Changing a nanobody's interface with a DnaA N-terminal domain

The target was a DnaA N-terminal domain-containing protein from Actinomycetota: MPAELTLAELRQRWNEVLNLVESRDRVVWIAYFDARLESFENGRLALDFRDSNKLATGHDYQEARLRHRSLLQSAIFDVFGHSVVVVEK

Starting nanobody, numbered sequentially along the chain: EVQLVESGGGLVQPGGSLRLSCAASGFTFSLDFMSWVRQAPGKGLEWVATISAFFGFTDYVDSVKGRFTISRDNAKKSLYLQMNSLRAEDTAVYYCARFGPGYRDFAYRGQGTLVTVSS

Modelled complex:
């Protein structure tokens, strides 16, 4: 039975998401392994990167961040069966 | 029950080396990325290094890059930190840590092992 996806479920199984990301893309895994799952509302998962410098600002990094987010969102869908929009802080 | 037991700390001169070990039990070690964190006297916890579960991807805090190497042995359920070119600012209690679900929450860490680099 499908269940409504919650922040608690995302947190509880987050290592499954990260393990899929590891199997797919080293750069994406490095970018996201230390993210904090801050909130999940209206299909939007907010990630907190306070103290992280792995996604340093810059033109090339901005484009890489968009690709990184798409890959992460795909991994989330593969684990949970739900589409989410990742929002980075 | 998750248990992490650190060892290998000690007193060393600047420029010296130490190898820290962590013995893990009570969880499927091979499925989790693992980290070292440290706490200098009077300071909060600082993340030092992380190694991924399957392919050994690593990342380090800038202050230790090129000097410290994290490694793991999944068959022995062990995590290691090789520390070379030690400096006084590396003095801290070092903890083996299992990253918490969806947080930089180090809810599972051992008692720590003290590294003192005297200048």
């Amino acid at each position: 039975m499908p269940a409504e996806l919650t922040l608690a479920e995302l947190r509880q199984r987050w290592n499954e998401v990260l393990n899929l990301v590891e199997s797919r893309d080293r750069v994406v895994w490095i970018a996201y392994f230390d993210a904090r799952l801050e909130s999940f509302e209206n299909g939007r998962l907010a990630l907190d990167f306070r103290d992280s410098n792995k996604l340093a600002t810059g033109h090339d990094y901005q484009e890489a961040r968009l690709r990184h987010r798409s890959l992460l969102q795909s991994a989330i869908f593969d684990v949970f069966g739900h589409s989410v929009v990742v929002v980075e802080k | 029950e998750v248990q992490l037991v650190e060892s290998g700390g000690g007193l060393v001169q600047p420029g010296g080396s130490l190898r820290l070990s962590c013995a893990a039990s009570g969880f499927t070690f091979s499925l989790d990325f693992m980290s070292w964190v440290r706490q200098a006297p009077g300071k909060g916890l600082e993340w030092v290094a992380t190694i991924s579960a399957f392919f050994g991807f690593t990342d380090y805090v800038d202050s230790v890059k090129g000097r410290f190497t994290i490694s793991r042995d999944n068959a022995k359920k062990s995590l290691y930190l090789q520390m070379n070119s030690l400096r006084a600012e590396d003095t801290a209690v070092y903890y083996c840590a299992r990253f918490g679900p969806g947080y930089r929450d180090f809810a599972y860490r051992g008692q720590g092992t003290l590294v003192t680099v005297s200048s």

All structures and outcomes below came from a structural model, so they are plausible predictions that no experiment has checked.

1. The first mutant was p.Ala53Asn/p.Tyr103Glu. In CDR2, the Ala53 backbone hydrogen-bonded to target Glu22, while CDR3's Tyr103 lay against target Arg11 and Arg36 and hydrogen-bonded to the former. Predicted binding strength shrank, so the starting design remained the incumbent. No reliable pose emerged to explain the loss. Glutamate near two arginines looks attractive, but its charge may not have made up for the missing ring, or Asn53 may have disturbed CDR2.

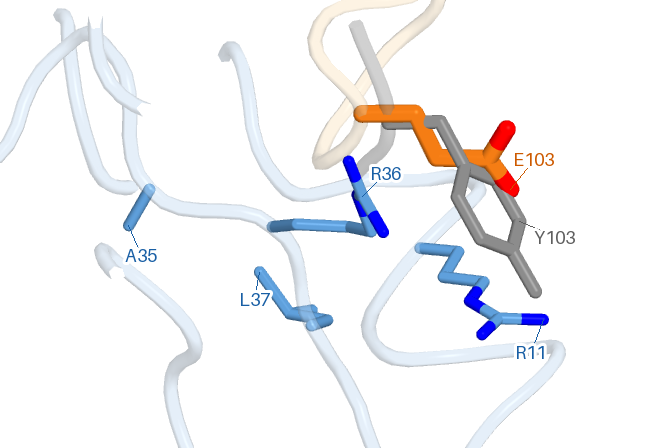
The p.Tyr103Glu change near target Arg11 and Arg36, with the old side chain gray, the new one orange and target residues blue. The close-ups each come from a single predicted structure, whose polar contacts are dashed; the description keeps to bonds found in a majority of the models.

2. The change p.Phe33Ile replaced a CDR1 ring that rested on target Leu18, Trp29 and Phe33. Set against the incumbent, its predicted binding was judged better, and it was kept. Ile33 still touched target Leu18 and Trp29, while binder Phe99 gained contact with target Phe33 and a backbone hydrogen bond to target Asn15. Binder Asp32 and Tyr103 lost their hydrogen bonds. The smaller hydrophobe probably fitted this bulky patch well enough to outweigh those losses.

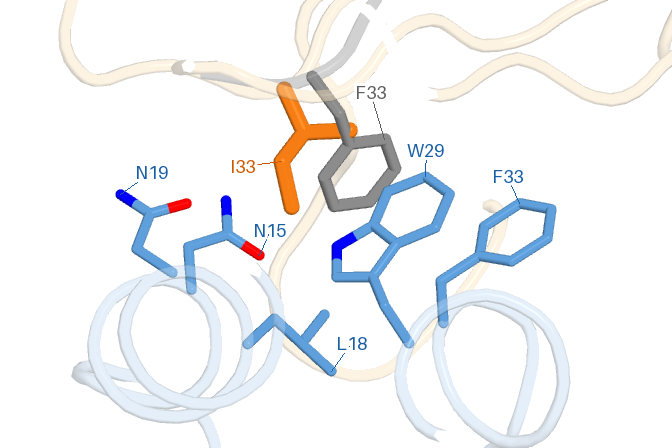
The p.Phe33Ile change beside target Leu18, Trp29 and Phe33.

3. Next came p.Ile33Leu/p.Thr50Ile/p.Phe54Tyr. Ile33 sat on target Leu18 and Trp29; in CDR2, Thr50 met target Phe33 and Phe54 covered target Asn19 and Glu22. Computationally, this mutant bound far less favorably than the incumbent. It could not be placed with confidence, leaving the cause open. Each change looks mild, but reshaping two side chains against one hydrophobic patch may have spoiled a close fit.

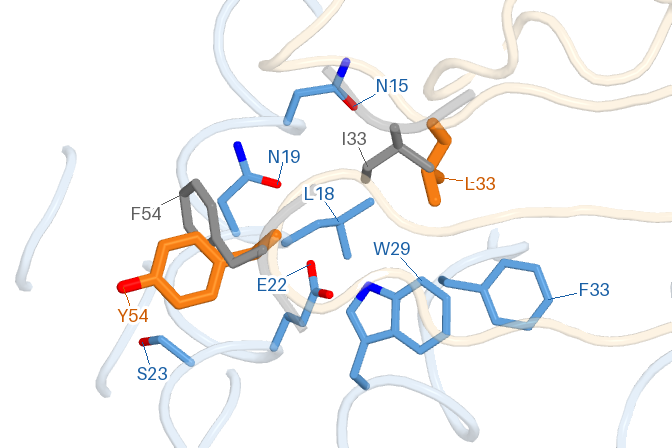
The p.Ile33Leu/p.Phe54Tyr changes with target Leu18, Asn19, Glu22 and Trp29.

4. In p.Phe54Lys/p.Phe55His, two CDR2 rings were replaced. Both residues touched target Glu22 and hydrogen-bonded to it through their backbones, and Phe54 also reached target Asn19. Modelled binding was essentially unaffected, and the incumbent stayed. Lys54 gave up the ring's packing, His55 still leaned on Glu22, and both backbone bonds survived. That suggested the main chain mattered more here than either phenyl ring.

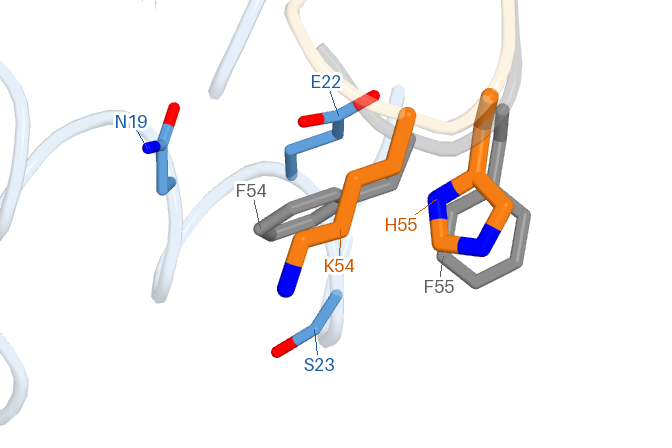
The p.Phe54Lys/p.Phe55His changes near target Asn19, Glu22 and Ser23.

5. The mutant p.Ser52Phe/p.Tyr103Asp/p.Arg104Lys altered two loops. CDR2's Ser52 hydrogen-bonded to target Glu22 and nestled against target Trp29. In CDR3, Tyr103 touched target Arg36, and Arg104 bonded to the backbone of target Asp51. My read on the prediction was a large loss in affinity. There was no trustworthy pose to inspect, though a phenyl ring in serine's small space was a plausible cause.

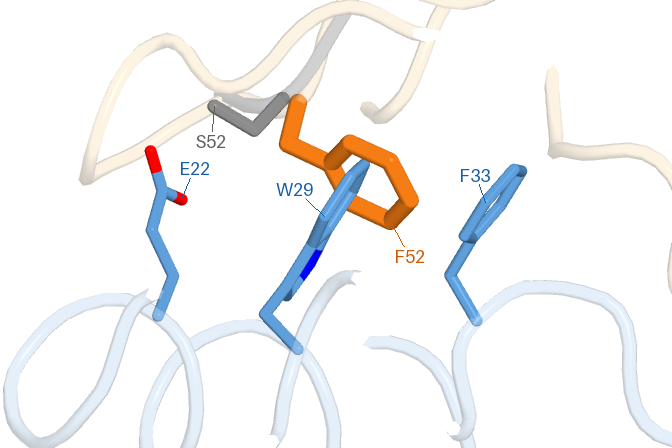
The p.Ser52Phe change, laid onto the earlier design's pose, with target Glu22, Trp29 and Phe33.

6. The single change p.Ser52Gly removed the side chain that touched target Trp29 and hydrogen-bonded to target Glu22. Owing to it, the modelled complex weakened. Gly52 only grazed those residues, and new backbone bonds from binder Gly56 and Phe57 to Glu22 did not compensate. Serine probably supplied a well-placed hydroxyl for the carboxylate, and glycine may also have loosened the loop.

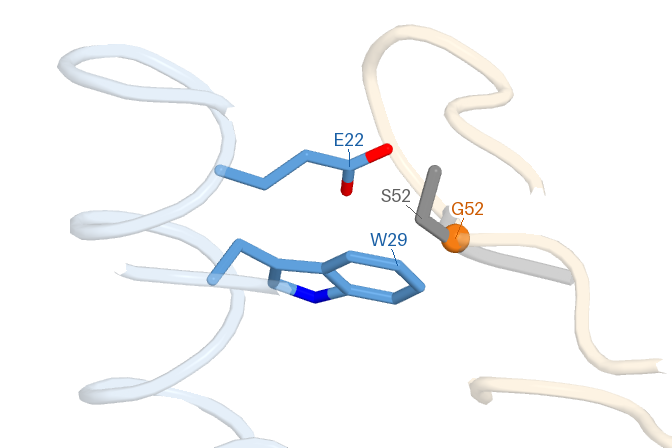
The p.Ser52Gly change beside target Glu22 and Trp29.

7. All three CDRs changed in p.Asp32Tyr/p.Phe55His/p.Arg104Gly. Asp32 had no steady partner, Phe55 lay on target Glu22, and Arg104 bonded to target Asp51's backbone. Predicted binding strength grew, making this the incumbent. Tyr32 packed against target Asn15, which gained backbone bonds from binder Leu31 and Ile33 while losing the one from Phe99. His55 kept its backbone bond to Glu22, and Gly104 merely brushed target Arg36. A closer fit around Asn15 was a likely reason, but no change was tested alone.

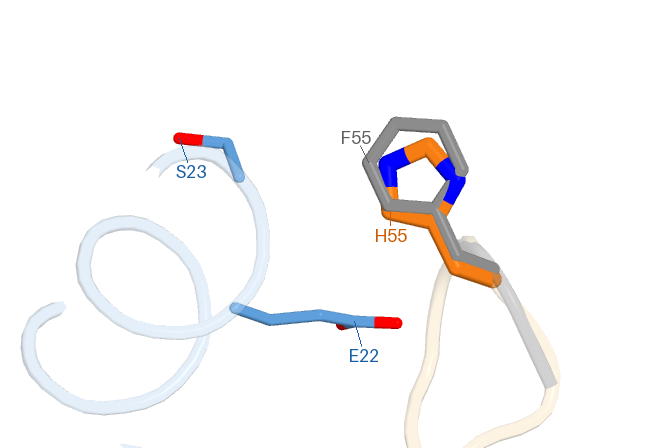
The p.Phe55His change near target Glu22 and Ser23.

8. The following mutant was p.Phe54Lys/p.Phe99Leu/p.Pro101Ala. Phe54 covered target Asn19 and Glu22; in CDR3, Phe99 lay against target Trp14, Asn15 and Leu18, and Pro101 met target Arg11. Compared with the incumbent, its predicted binding was judged worse. Leu99 touched target Phe33 instead, Ala101 stayed on Arg11, and Lys54 kept only its backbone bond. Binder Asp59 also lost its salt bridge to target Lys54. Removing two rings probably left the target's helical face less well covered.

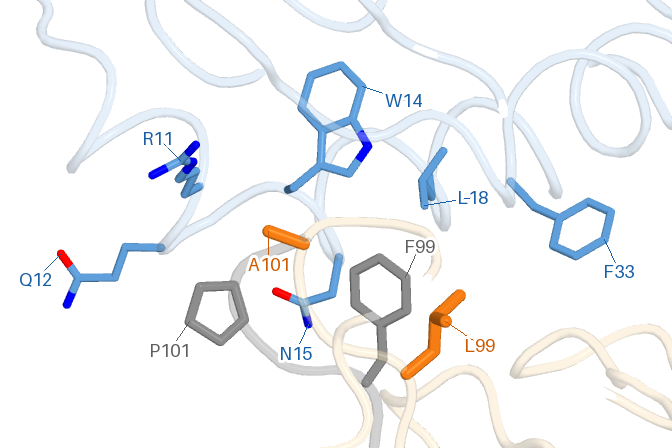
The p.Phe99Leu/p.Pro101Ala changes with target Arg11, Trp14, Asn15, Leu18 and Phe33.

9. With p.Phe54Lys/p.Phe99Leu, the same rings were removed from target Asn19 and Glu22 and from target Trp14, Asn15 and Leu18, while Pro101 remained. Computationally, this binder compared unfavorably with the incumbent. Leu99 scarcely reached target Phe33, and binder Ile33 lost its backbone bond to Asn15. Since Lys54 had been tolerated in mutant 4, the smaller side chain at 99 was the likelier culprit, although the backgrounds differed.

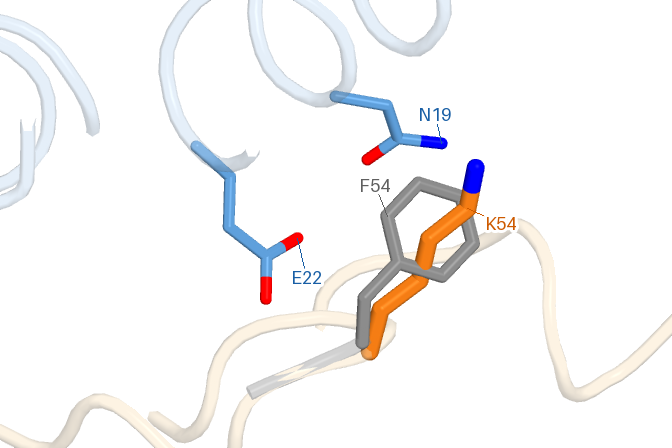
The p.Phe54Lys change beside target Asn19 and Glu22.

10. The pair p.Phe57Arg/p.Asp59Leu changed the far end of CDR2. Phe57 rested on target Glu22, Arg26 and Trp29, while Asp59 touched target Phe33 and formed a salt bridge with target Lys54. Modelled binding was greatly diminished. The pose shifted, with Arg57 pairing with Glu22 but leaving Trp29 and sitting near the positive Arg26. Leu59 found target Trp29, Ile30 and Phe33 but could not pair with lysine. Charge repulsion, lost aromatic packing and the broken bridge may all have contributed.

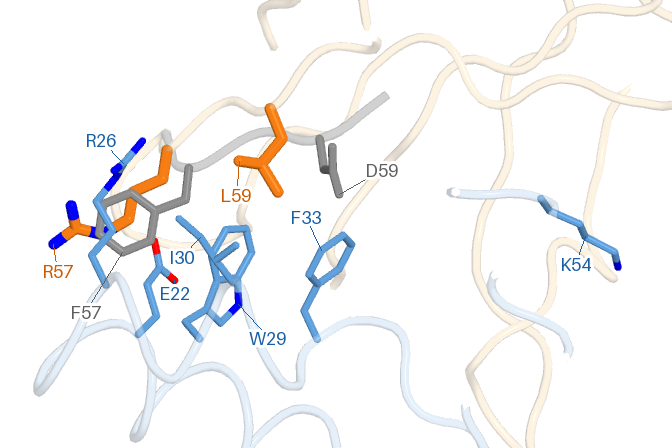
The p.Phe57Arg/p.Asp59Leu changes among target Glu22, Arg26, Trp29, Phe33 and Lys54.

11. The change p.Gly100Asn added a side chain where CDR3 only brushed target Arg11. I read the prediction as probably no real difference in affinity, and the incumbent stayed. Asn100 found no lasting partner. Around it, binder Pro101 moved from Arg11 to target Trp14, and Phe99 gained target Phe33 and Asp34, while binder Ile33 and Trp47 lost contacts. These trades apparently cancelled out.

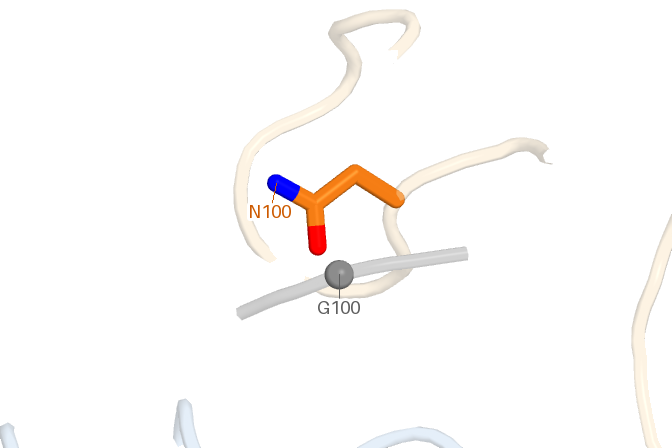
The p.Gly100Asn change, with no target residue near enough to draw.

12. In p.Asp59Trp, a large aromatic replaced the CDR2 acid that touched target Phe33 and paired with target Lys54. As a result, the predicted complex weakened. Trp59 spread over target Phe33, Leu55, Ala56 and Thr57, but the salt bridge was gone, and the binder's framework Trp47 no longer reached Phe33. Extra surface seemed a poor substitute for the charge pair, consistent with mutant 10.

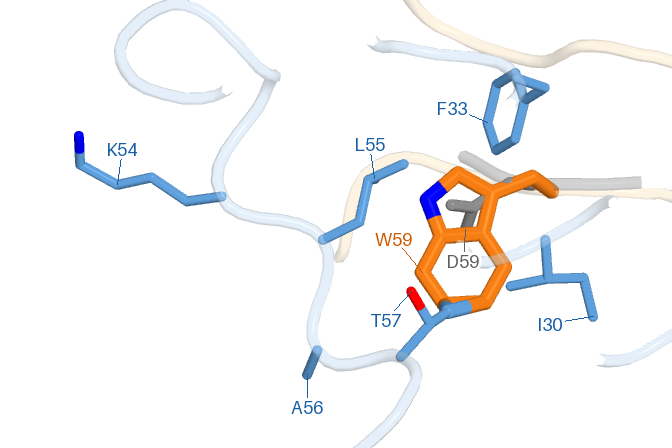
The p.Asp59Trp change with target Phe33, Lys54, Leu55, Ala56 and Thr57.

13. The mutant p.Gly100Asn/p.Pro101Ala changed two CDR3 neighbors, of which Gly100 grazed target Arg11 and Pro101 rested on it. Expected binding strength grew, and both changes were carried forward. Asn100 again had no steady contact, but Ala101 settled against target Trp14 and Asn15. Binder Gly102 made a backbone-to-backbone hydrogen bond with target Leu37, and Phe99 reached target Phe33 and Asp34. Comparison with mutant 11 credited Ala101, at least alongside Asn100; it had not rescued mutant 8. Removing proline's constraint probably let the loop meet the target's strand.

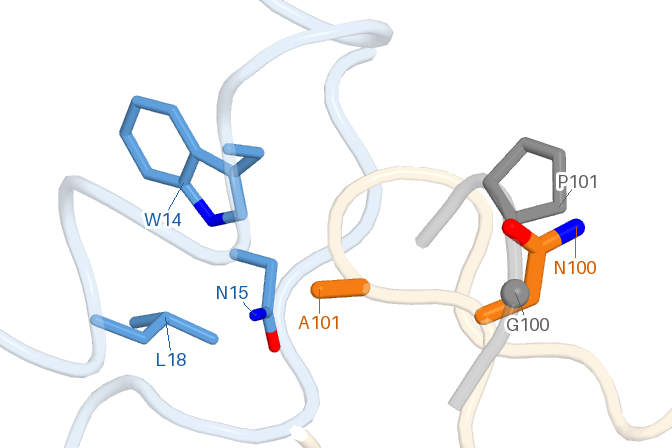
The p.Gly100Asn/p.Pro101Ala changes near target Trp14, Asn15 and Leu18, with the old binder laid onto the new pose.

14. Then came p.Ile33Thr/p.Ala101Gly/p.Gly102Pro. Ile33 sat on target Leu18 and Trp29, Ala101 touched target Trp14 and Asn15, and Gly102 bonded to target Leu37. Against the incumbent, predicted binding was judged far worse. Thr33 and Gly101 made only glancing contacts, although Pro102 kept the Leu37 bond and added contacts with target Arg11 and Trp14. Lost nonpolar packing at binder positions 33 and 101 probably outweighed those additions.

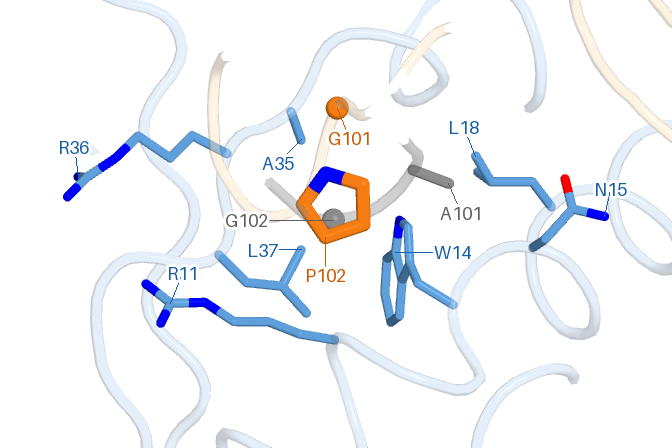
The p.Ala101Gly/p.Gly102Pro changes with target Arg11, Trp14, Asn15 and Leu37.

15. Two small CDR2 residues were enlarged in p.Thr50Ile/p.Ser52Thr. Thr50 touched target Phe33, and Ser52 engaged target Glu22 and Trp29. Computationally, the mutant bound much less favorably than the incumbent. Both new residues kept those contacts, and Ile50 added target Leu55. However, binder Ala53 lost its bond to Glu22, Phe57 left Trp29, and Asp59 left target Phe33. The extra bulk probably displaced these neighbors.

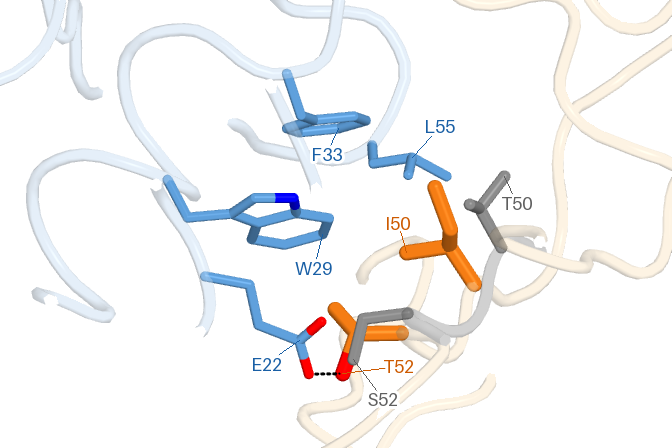
The p.Thr50Ile/p.Ser52Thr changes near target Glu22, Trp29, Phe33 and Leu55.

16. The mutant p.Tyr32Ser/p.Thr50Val/p.Ala101Leu altered each CDR. Tyr32 lay on target Asn15, Thr50 on target Phe33, and Ala101 on target Trp14 and Asn15. Modelled binding was sharply diminished. Ser32 had no steady contact, Val50 still met Phe33, and Leu101 extended to target Leu18. Binder Ile33 lost Leu18, and Leu31 lost its backbone bonds to target Asn15 and Asn19. The leucine may have crowded out a CDR1 already missing its tyrosine, though the three effects could not be separated.

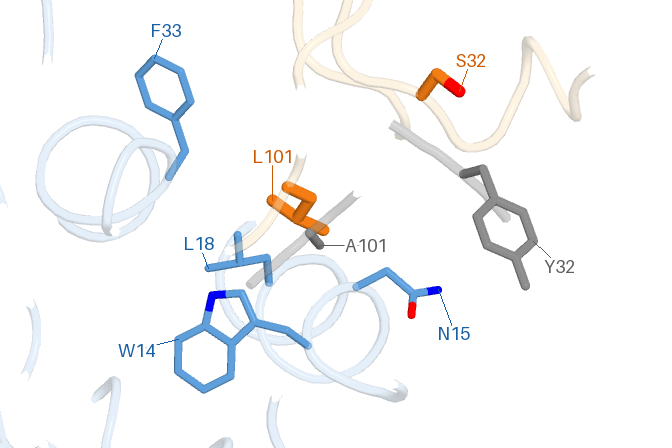
The p.Tyr32Ser/p.Ala101Leu changes beside target Trp14, Asn15 and Leu18.

The best design overall was mutant 13, which carried p.Asp32Tyr/p.Phe33Ile/p.Phe55His/p.Gly100Asn/p.Pro101Ala/p.Arg104Gly. Its interface was modelled with confidence, and it was predicted to bind far better than the starting nanobody.

Final sequence: EVQLVESGGGLVQPGGSLRLSCAASGFTFSLYIMSWVRQAPGKGLEWVATISAFHGFTDYVDSVKGRFTISRDNAKKSLYLQMNSLRAEDTAVYYCARFNAGYGDFAYRGQGTLVTVSS

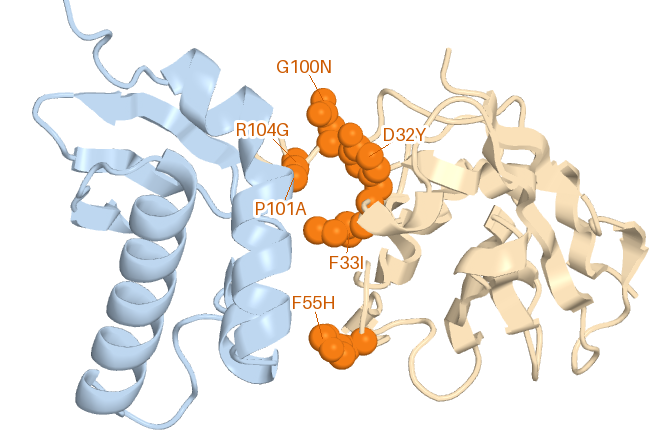
The whole final complex, with the target pale blue, the binder pale orange and side chains that differ from the start as orange spheres.

Taken together, the predictions favored a close fit to the hydrophobic patch of target Leu18, Trp29 and Phe33. On the binder, that meant isoleucine at 33, threonine at 50 and aromatic rings at 57 and 99. Target Glu22 was best held by the small hydroxyl side chain of Ser52 and the backbone of binder residues 53 to 55, with some freedom in the side chains at 54 and 55. An acid at binder position 59 suited target Lys54. Around target Trp14 and Asn15, the favored arrangement combined Tyr32, CDR1 backbone bonds and a compact Ala101, with the backbone at 102 pairing with target Leu37.

The predictions argued against removing the serine at 52 or the charge at 59. Mutants with more bulk at 52, a purely hydrophobic residue at 50, arginine at 57, leucine at 99 or 101, or an acid at 103 also fared worse, though those changes were only seen in combinations. Added contacts tended not to pay when they cost an existing hydrogen bond, salt bridge or snug hydrophobic fit.